# Designing a minibinder against a Limosilactobacillus DUF1064 protein

A histidine sits on a strand of this target, a DUF1064 domain-containing protein from Limosilactobacillus, offering a ring that can both pack and hydrogen-bond. Polar and hydrophobic side chains surround it, facing a 66-residue minibinder. The structures here are modelled, so every effect on binding is a prediction rather than a measurement.

Target sequence: MKHFGQKVGLDGITFDSKKEAQFYLQFVKPSGKRFTCHENFEVLGKFEVGGYTQRGMFYRTDFVIYGPEGREHVYDVKTSLSSRGIDKGALLRFKLFARRYGLPIEVVVPTKNSFRMKLFGFTT

Starting binder: MEPVRIEDITRANAIRIARALMNADDDEPLTFGDFMAQVLGQEMGKPLREAPPDAFMSNVYRRLAE

Predicted structure:
């Protein structure tokens, strides 16, 4: 069951959850850096099968932080870091994103004064 | 003993940090700050100078790319 909780409006942004709004207030806004919220990225372009055009795939980020040389951080806000609890479609999109854009996804779970984090999209 | 600055993090440290973050889950209750201090303390024997989490991770990614 998806926790389709109440949306939270703040600073002209509508967040999908309290955790998302919490991460924004604690870390994204105070960074002072340019950012986006809910930005869509094409992770697989459209392609043909037997002469028929197939739709591509997109990944919607929760937050992206930009620096002087472009995207620096991509955040996906969750209530849990457990990979069992992360949808397999999301895991696939994380890898496709990392492949195309060269950045891992930083999955974050906000706590009272900090957050926990897990990296997705590559291995060393 | 002087605290470590994020720019003093080595590539070996960055690899260790990245691997630990790839394997993180709910069974590791540490906050990001506690995690950073623990990992770096084990490698460098010094506390980390406080830094914004985004700046810390940007330095990790920079070292990985070297």
């Amino acid at each position: 069951m998806k926790h389709f909780g109440q949306k939270v409006g703040l600073d002209g942004i509508t967040f999908d959850s309290k955790k998302e709004a919490q991460f924004y207030l604690q870390f994204v806004k105070p960074s002072g850096k340019r950012f986006t919220c809910h930005e869509n990225f094409e992770v697989l372009g459209k392609f043909e099968v037997g002469g028929y055009t197939q739709r591509g795939m997109f990944y919607r980020t929760d937050f992206v932080i930009y620096g002087p040389e472009g995207r620096e951080h991509v955040y996906d806000v969750k209530t849990s870091l457990s990979s069992r609890g992360i949808d397999k479609g999301a895991l696939l999109r994380f890898k496709l994103f990392a492949r195309r854009y060269g950045l891992p996804i930083e999955v974050v779970v906000p706590t009272k004064n900090s957050f926990r984090m897990k990296l997705f999209g590559f291995t060393t | 003993m002087e605290p470590v600055r994020i720019e003093d993090i080595t590539r070996a440290n960055a690899i260790r940090i990245a691997r630990a973050l790839m394997n993180a889950d709910d069974d590791e209750p540490l906050t990001f700050g506690d995690f950073m201090a623990q990992v770096l303390g084990q490698e460098m024997g010094k506390p980390l100078r406080e830094a914004p989490p985004d700046a810390f991770m940007s330095n990790v990614y920079r070292r990985l790319a070297e």

Every substitution is in the binder, and each trial builds on the best design so far.

## Helix 3 and the loop after helix 1

Trial 1 combines Asp54His and Met57His in helix 3. Asp54 forms a salt bridge with the target's Lys33 and contacts its His73, while Met57 rests on its Met117 and Leu119. The variant should bind far less tightly than the starting design. No reliable bound arrangement emerges. Losing a charge pair and putting a polar ring against hydrophobic side chains could both contribute.

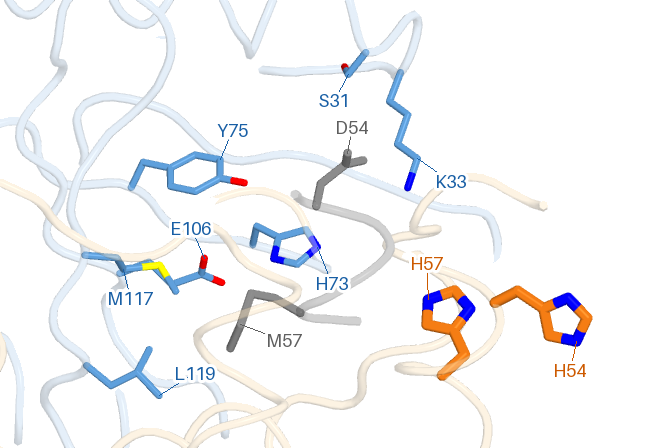
Asp54His and Met57His overlaid on the earlier pose near target Lys33, His73, Met117 and Leu119, with old side chains gray, new ones orange and target residues blue. Each close-up shows one of several predicted models, with close polar atoms joined by dashes; the discussion ignores those that don't recur across predictions.

Trial 2 makes Met22Glu and Asp26Glu. Met22, in helix 1, lies against target residues Phe122 to Thr124, and the loop residue Asp26 hydrogen-bonds to the target's Ser80 and Leu81 backbone. Next to the starting design, this variant is predicted to bind far worse. Its placement is uncertain. A charge may suit the phenylalanine surface poorly, and the longer acid may overshoot Asp26's partners.

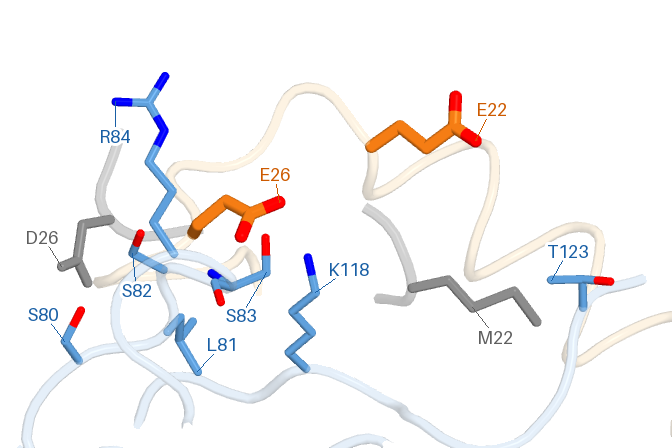
Met22Glu and Asp26Glu overlaid on the earlier pose near target Ser80, Leu81, Lys118 and Thr123.

Trial 3 brings Ala24Tyr, Pro53Tyr and Leu64Ile. On the target, Ala24 touches Lys118, Pro53 meets Phe27 and Phe115, and Leu64 leans on Phe122. The mutant should bind much less avidly than the starting design. With no dependable model of the complex, the cause is unclear, though a tyrosine could crowd the close backbone contact at position 24.

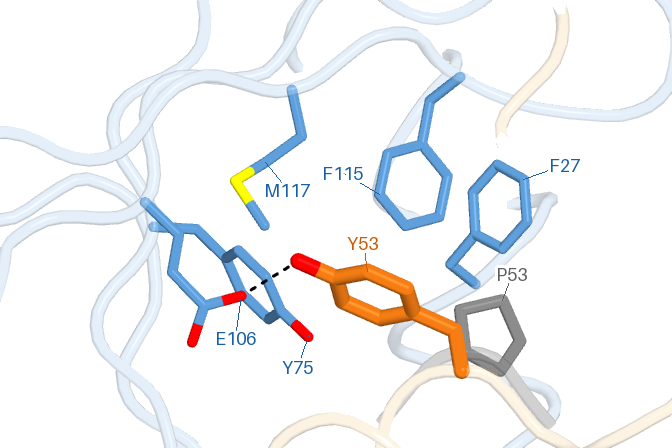
Pro53Tyr with target Phe27, Tyr75, Glu106 and Phe115.

Trial 4 pairs Met22Val with Lys46Val. Besides its side-chain packing, Met22 makes a backbone hydrogen bond to the target's Lys118. Lys46, in a loop, has no lasting target contact. With these substitutions, the interaction is predicted to be reinforced, and both are carried forward. Val22 keeps the backbone bond and the Phe122 contact but leaves Thr123 and Thr124. Val46 stays off the interface, and the binder's Met57 loses touch with target Leu119. A compact hydrophobic residue seems sufficient at 22, but these contacts do not explain the gain.

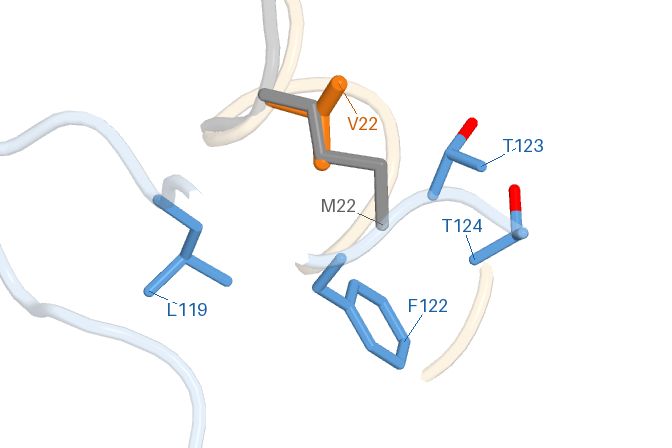
Met22Val with target Leu119, Phe122, Thr123 and Thr124.

## Where helices 1 and 3 meet the target

Trial 5 introduces Asp25Asn, Asp54Asn and Leu64Phe. Asp25 grazes the target's Leu81 and Arg116, Asp54 pairs with its Lys33, and Leu64 contacts its Phe122. The variant should bind far less tightly than the best design so far. It finds no convincing position. Asparagine cannot form the salt bridge, but the other two substitutions may matter as much.

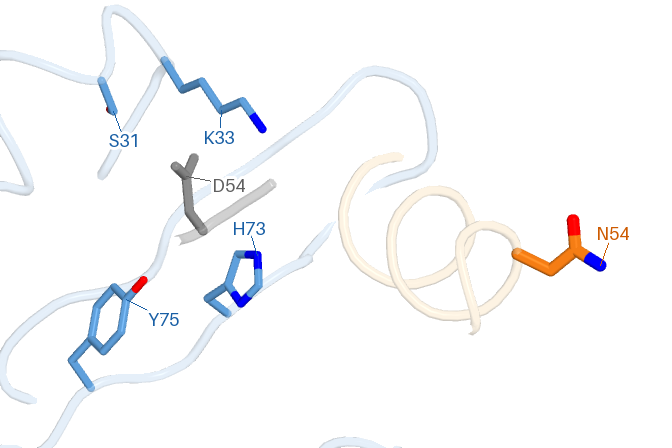
Asp54Asn overlaid on the earlier pose near target Ser31, Lys33, His73 and Tyr75.

Trial 6 tests Met57Phe and Tyr61Ala. Met57 touches the target's Met117, while Tyr61 lies against its His73, Pro104 and Glu106 and hydrogen-bonds to that glutamate. Compared with the best design so far, predicted binding is far worse. The complex cannot be modelled with confidence. Alanine removes both ring and hydroxyl, and a rigid phenylalanine one turn away probably cannot compensate.

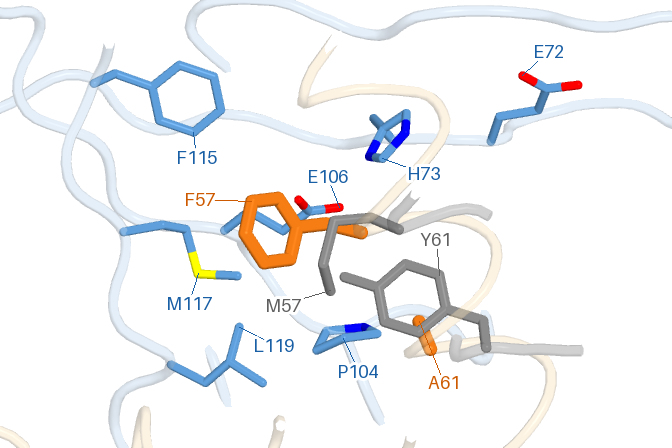
Met57Phe and Tyr61Ala with target His73, Pro104, Glu106 and Met117.

Trial 7 makes Val22Gln and Asn23Gln. Val22 sits on the target's Phe122, and Asn23 only brushes its Lys118. The mutant should bind much less avidly than the best design so far, and its pose is unresolved. Together with the earlier glutamate, this suggests that position 22 prefers a nonpolar side chain, although neither polar substitution comes alone.

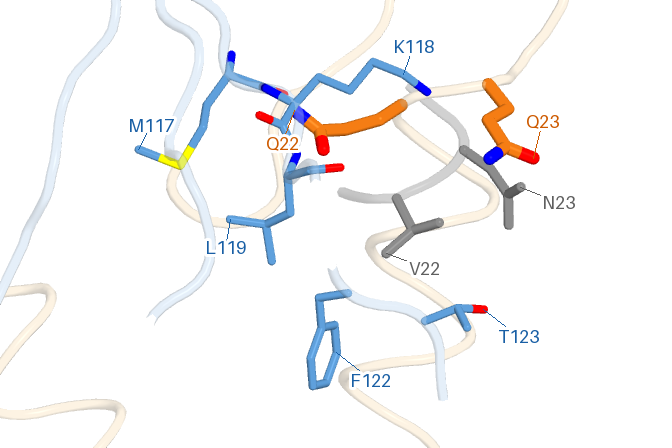
Val22Gln and Asn23Gln overlaid on the earlier pose near target Lys118, Leu119 and Phe122.

Trial 8 combines Leu21Gln, Asp25Phe and Asp54Glu. Leu21 nestles against the target's Met117 and Leu119, sharing a backbone hydrogen bond with the latter. Asp25 is peripheral, and Asp54 pairs with target Lys33. These changes are expected to undermine the interaction severely. No trustworthy pose results. Glu54 retains the charge, so its extra length, Phe25's bulk or a polar Gln21 on a hydrophobic patch may be responsible.

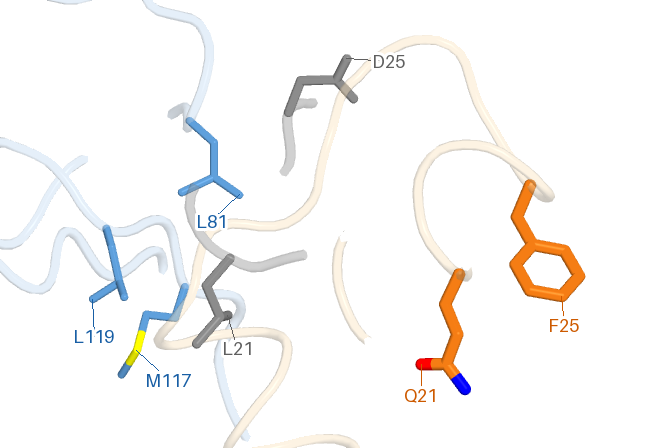
Leu21Gln and Asp25Phe overlaid on the earlier pose near target Leu81, Met117 and Leu119.

Trial 9 makes Ala18Leu and Leu64Glu, replacing residues in helices 1 and 3 that both touch the target's Phe122. The variant should bind far less tightly than the best design so far. Its docking is uncertain. Leucine may be too large at 18, and glutamate brings charge to an aromatic surface.

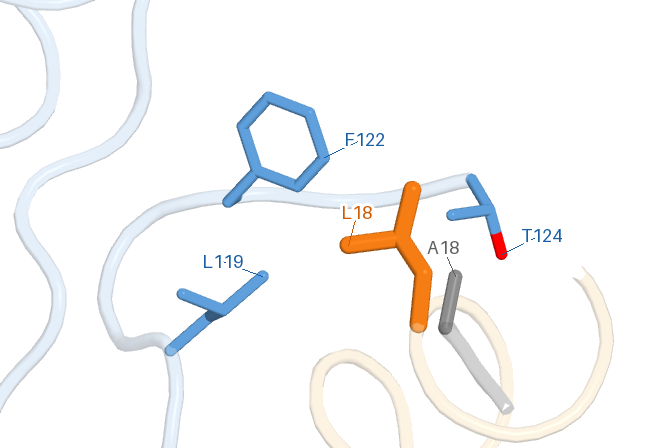
Ala18Leu with target Leu119, Phe122 and Thr124.

Trial 10 introduces Leu30Gln, Glu50Tyr and Pro53Tyr. Leu30 skims the target's Arg116. Early in helix 3, Glu50 has no steady partner and Pro53 rests on target Phe27 and Phe115. Next to the best design so far, this variant is predicted to bind far better, and all three substitutions are kept.

Gln30 remains marginal. Tyr50 packs against the target's Ser31, Lys33, Ile65 and His73 and hydrogen-bonds to its Glu72. Tyr53 lies against the target's His73, Tyr75 and Phe115, with hydrogen bonds to His73, Tyr75 and Glu106. Binder residues Gly33, Pro47 and Leu48 gain contacts with target Ser114, Asn113 and Phe27, respectively, while Asp54's salt bridge and Glu28's backbone bond to target Arg116 disappear. Tyrosine plausibly suits this mixed surface by pairing a broad ring with a polar tip. Pro53Tyr also appears in trial 3, so its value cannot be judged apart from its companions.

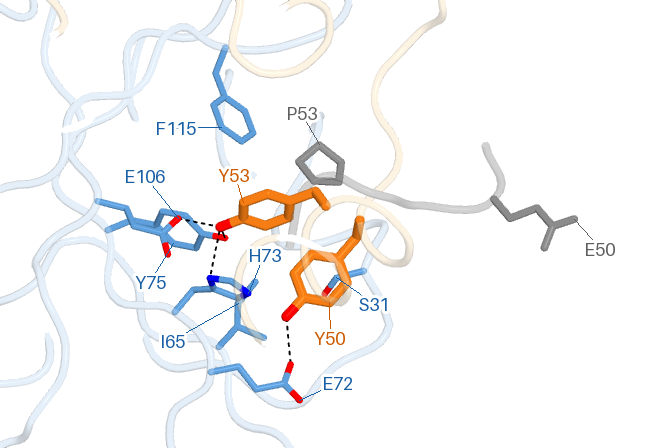
Glu50Tyr and Pro53Tyr with target Ile65, Glu72, His73, Tyr75, Glu106 and Phe115.

## Helix 2 and the histidine face

Trial 11 pairs Phe32Met with Ser58Thr. Phe32, in helix 2, covers the target's Phe115 and Met117 and bonds backbone to backbone with Phe115. Ser58 now has no stable contact. The mutant should bind much less avidly than the best design so far. Met32 keeps the same partners, and Thr58 grazes target Glu72 and His73. Asp54 regains its salt bridge, but the binder's Val22 loses its backbone bond, and Pro47 and Tyr50 lose packing. Methionine may brace this region less well than a ring does.

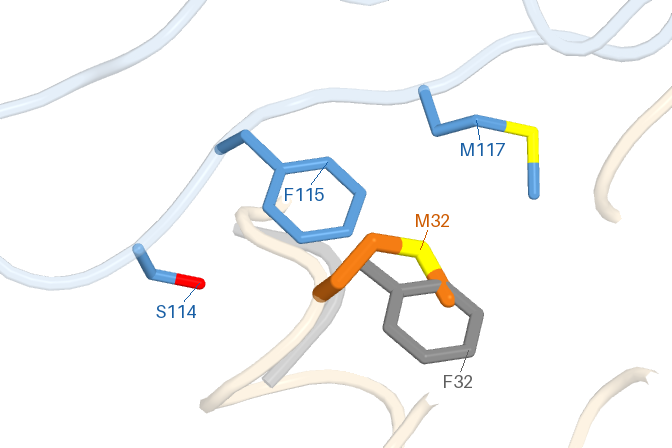
Phe32Met with target Ser114, Phe115 and Met117.

Trial 12 combines Glu28Asn with Ser58Thr. Glu28 lightly touches the target's Arg116, and Ser58 is unengaged. The interaction is predicted to be badly undermined. Asn28 has no steady contact, Thr58 hydrogen-bonds to target His73, and Asp54's salt bridge returns. However, the binder's Gly33, Pro47 and Leu48 lose contacts gained in trial 10, suggesting a shift that costs more than the new bonds repay.

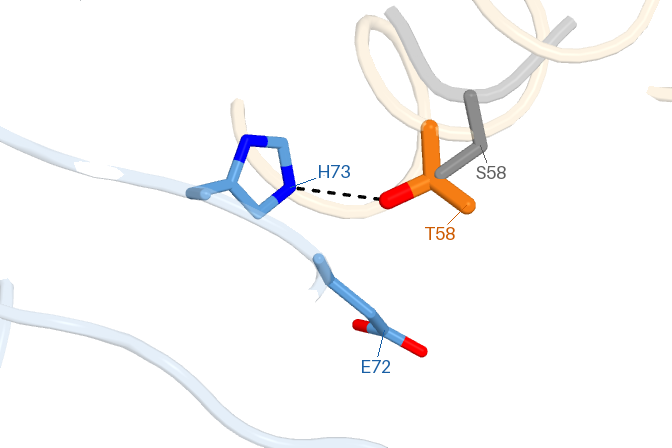
Ser58Thr with target Glu72 and His73.

Trial 13 removes hydroxyls through Tyr53Phe and Tyr61Phe. Both tyrosines hydrogen-bond to the target's Glu106, and Tyr53 also bonds to its His73 and Tyr75. The variant should bind far less tightly than the best design so far. Both rings still pack, Phe53 on target Tyr75, Phe115 and Met117, and Phe61 on His73, Pro104, Glu106 and Leu119. Their hydrogen bonds vanish, and the binder's Gly33, Pro47 and Leu48 again lose contacts. At least one hydroxyl therefore seems important, perhaps for positioning helix 3.

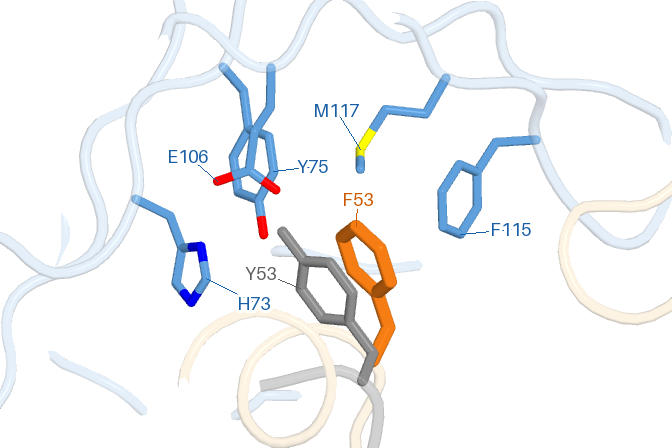
Tyr53Phe with target His73, Tyr75, Glu106 and Phe115.

Trial 14 makes Ala20Val, Arg49Pro and Ser58Thr, at positions without steady target contacts. Against the best design so far, predicted binding is far worse. Val20 and Pro49 remain unengaged, while Thr58 meets target Glu72 and hydrogen-bonds to His73. Asp54's salt bridge reappears as the binder's Val22, Gly33 and Pro47 lose contacts. Thr58 recurs in this pattern and may nudge the binder aside, but it is never tested alone.

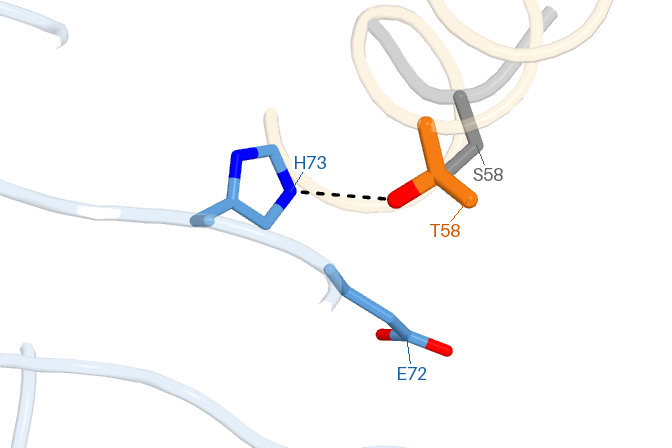
Ser58Thr beside target Glu72 and His73.

## The rim and the aromatic contacts

Trial 15 brings Asn23Ser, Ala51Pro and Asn59Gln. Only Asn23 reaches the target, brushing Lys118. The mutant should bind much less avidly than the best design so far. The contacts are essentially unchanged and offer no explanation, though proline might disturb helix 3 beside Tyr50.

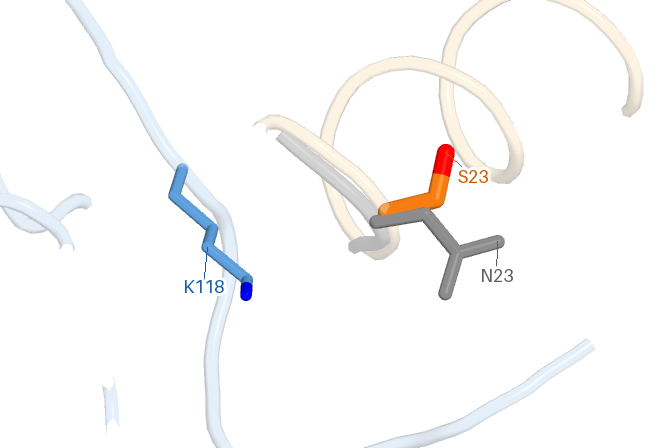
Asn23Ser with target Lys118.

Trial 16 combines Asn23Arg, Gln30Leu and Phe32Met. Asn23 and Gln30 graze the target's Lys118 and Arg116, respectively, and Phe32 covers its Phe115 and Met117. The interaction is expected to suffer greatly, and no clear pose emerges. Arginine may repel the nearby lysine, and Met32 again lacks the ring.

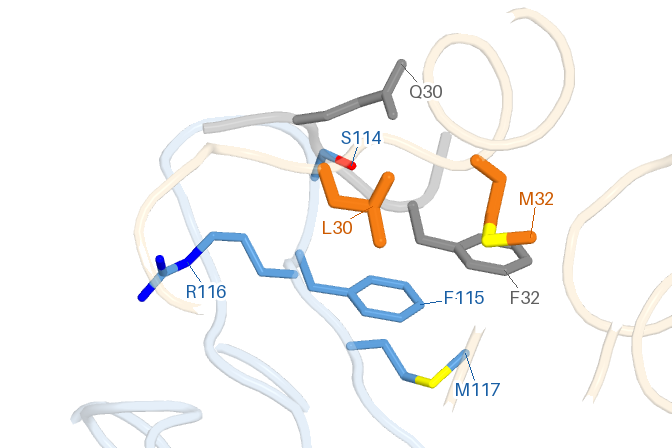
Phe32Met and Gln30Leu with target Phe115, Arg116 and Met117.

Trial 17 introduces Asn23Glu, Asp25Val and Tyr50Phe. Asn23 and Asp25 skim the target's Lys118 and Leu81, while Tyr50 packs broadly and hydrogen-bonds to its Glu72. The variant should bind far less tightly than the best design so far. It cannot be placed reliably. Phenylalanine cannot make the Glu72 bond, a plausible cost, though the rim substitutions may contribute.

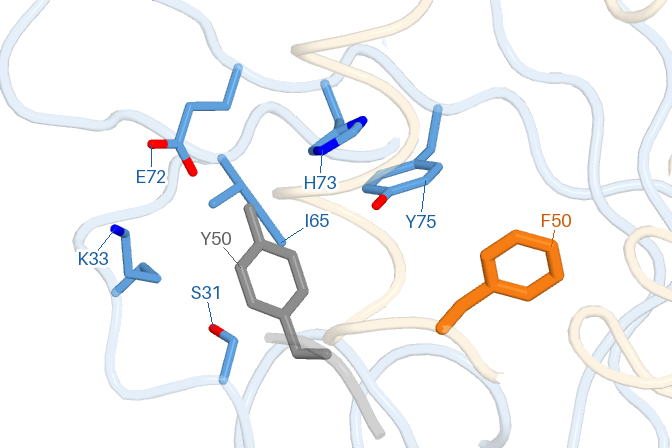
Tyr50Phe overlaid on the earlier pose near target Lys33, Ile65, Glu72 and His73.

Trial 18 pairs Phe32Tyr with Tyr53Phe. Both original rings touch the target's Phe115, and Tyr53 also bonds to its His73, Tyr75 and Glu106. Next to the best design so far, the variant is predicted to bind far worse. Its arrangement is uncertain. The pair probably removes a hydroxyl from polar partners and adds one to hydrophobic surroundings.

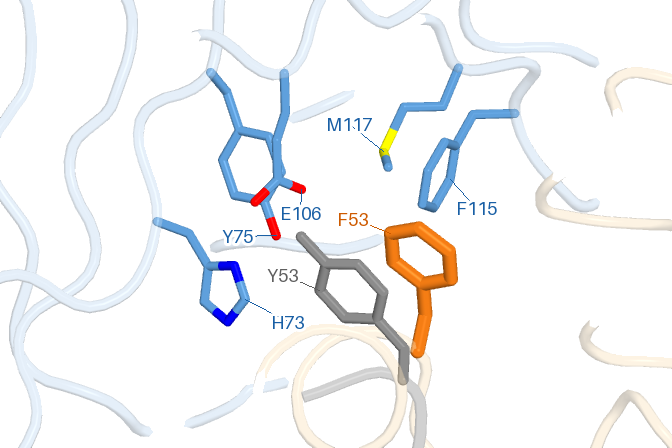
Tyr53Phe beside target His73, Tyr75, Glu106 and Phe115.

Trial 19 makes Arg19Glu, Thr31Pro and Tyr61Asn. On the target, Arg19 hydrogen-bonds to Thr124, Thr31 touches Thr111 and Ser114, and Tyr61 rests on Leu103 and Pro104 while bonding to Glu106. The mutant should bind much less avidly than the best design so far. No credible complex results. Asparagine probably lacks tyrosine's reach, and the charge reversal and proline could add to the loss.

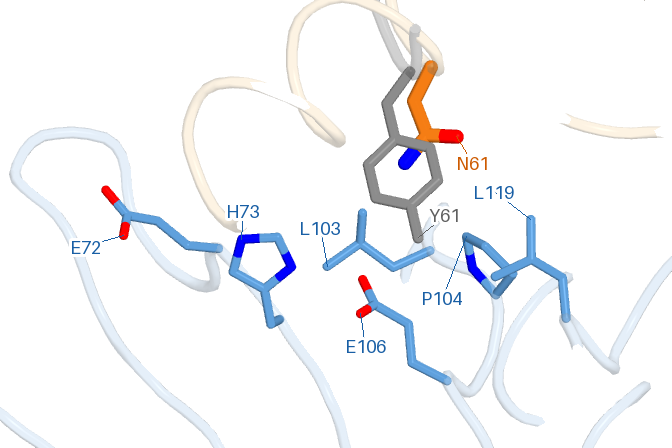
Tyr61Asn overlaid on the earlier pose near target Leu103, Pro104 and Glu106.

## What this target wants

The best design overall comes from trial 10 and carries Met22Val, Leu30Gln, Lys46Val, Glu50Tyr and Pro53Tyr. Its interface is confidently modelled, and it is predicted to bind far better than the starting design.

Final binder: MEPVRIEDITRANAIRIARALVNADDDEPQTFGDFMAQVLGQEMGVPLRYAPYDAFMSNVYRRLAE

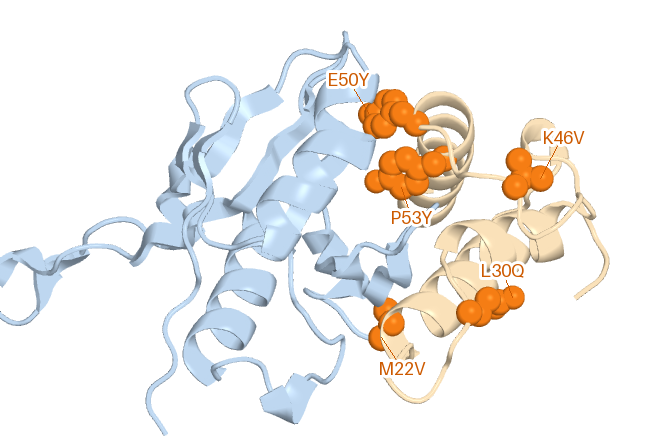
The final complex, with the target pale blue, the binder pale orange and side chains that differ from the start as orange spheres.

The predictions favor tyrosines at binder positions 50, 53 and 61, with rings packed around the target's His73, Tyr75 and Pro104 and hydroxyls available to its Glu72 and Glu106. They favor hydrophobic Leu21, Phe32 and Met57 over the target's Phe115, Met117 and Leu119, and compact Ala18 and Val22 against its Phe122. The best model also holds Asp26 against target Ser80 and Leu81, and keeps backbone hydrogen bonds from binder positions 21, 22, 24, 32, 33 and 48.

Because substitutions come in groups, each preference is an inference. The predictions argue against stripping the tyrosine hydroxyls, putting polar side chains on the hydrophobic patch, replacing Phe32 or introducing Thr58. They also give no reason to chase the salt bridge between Asp54 and target Lys33, which the best design lacks and several variants with weaker predicted binding restore.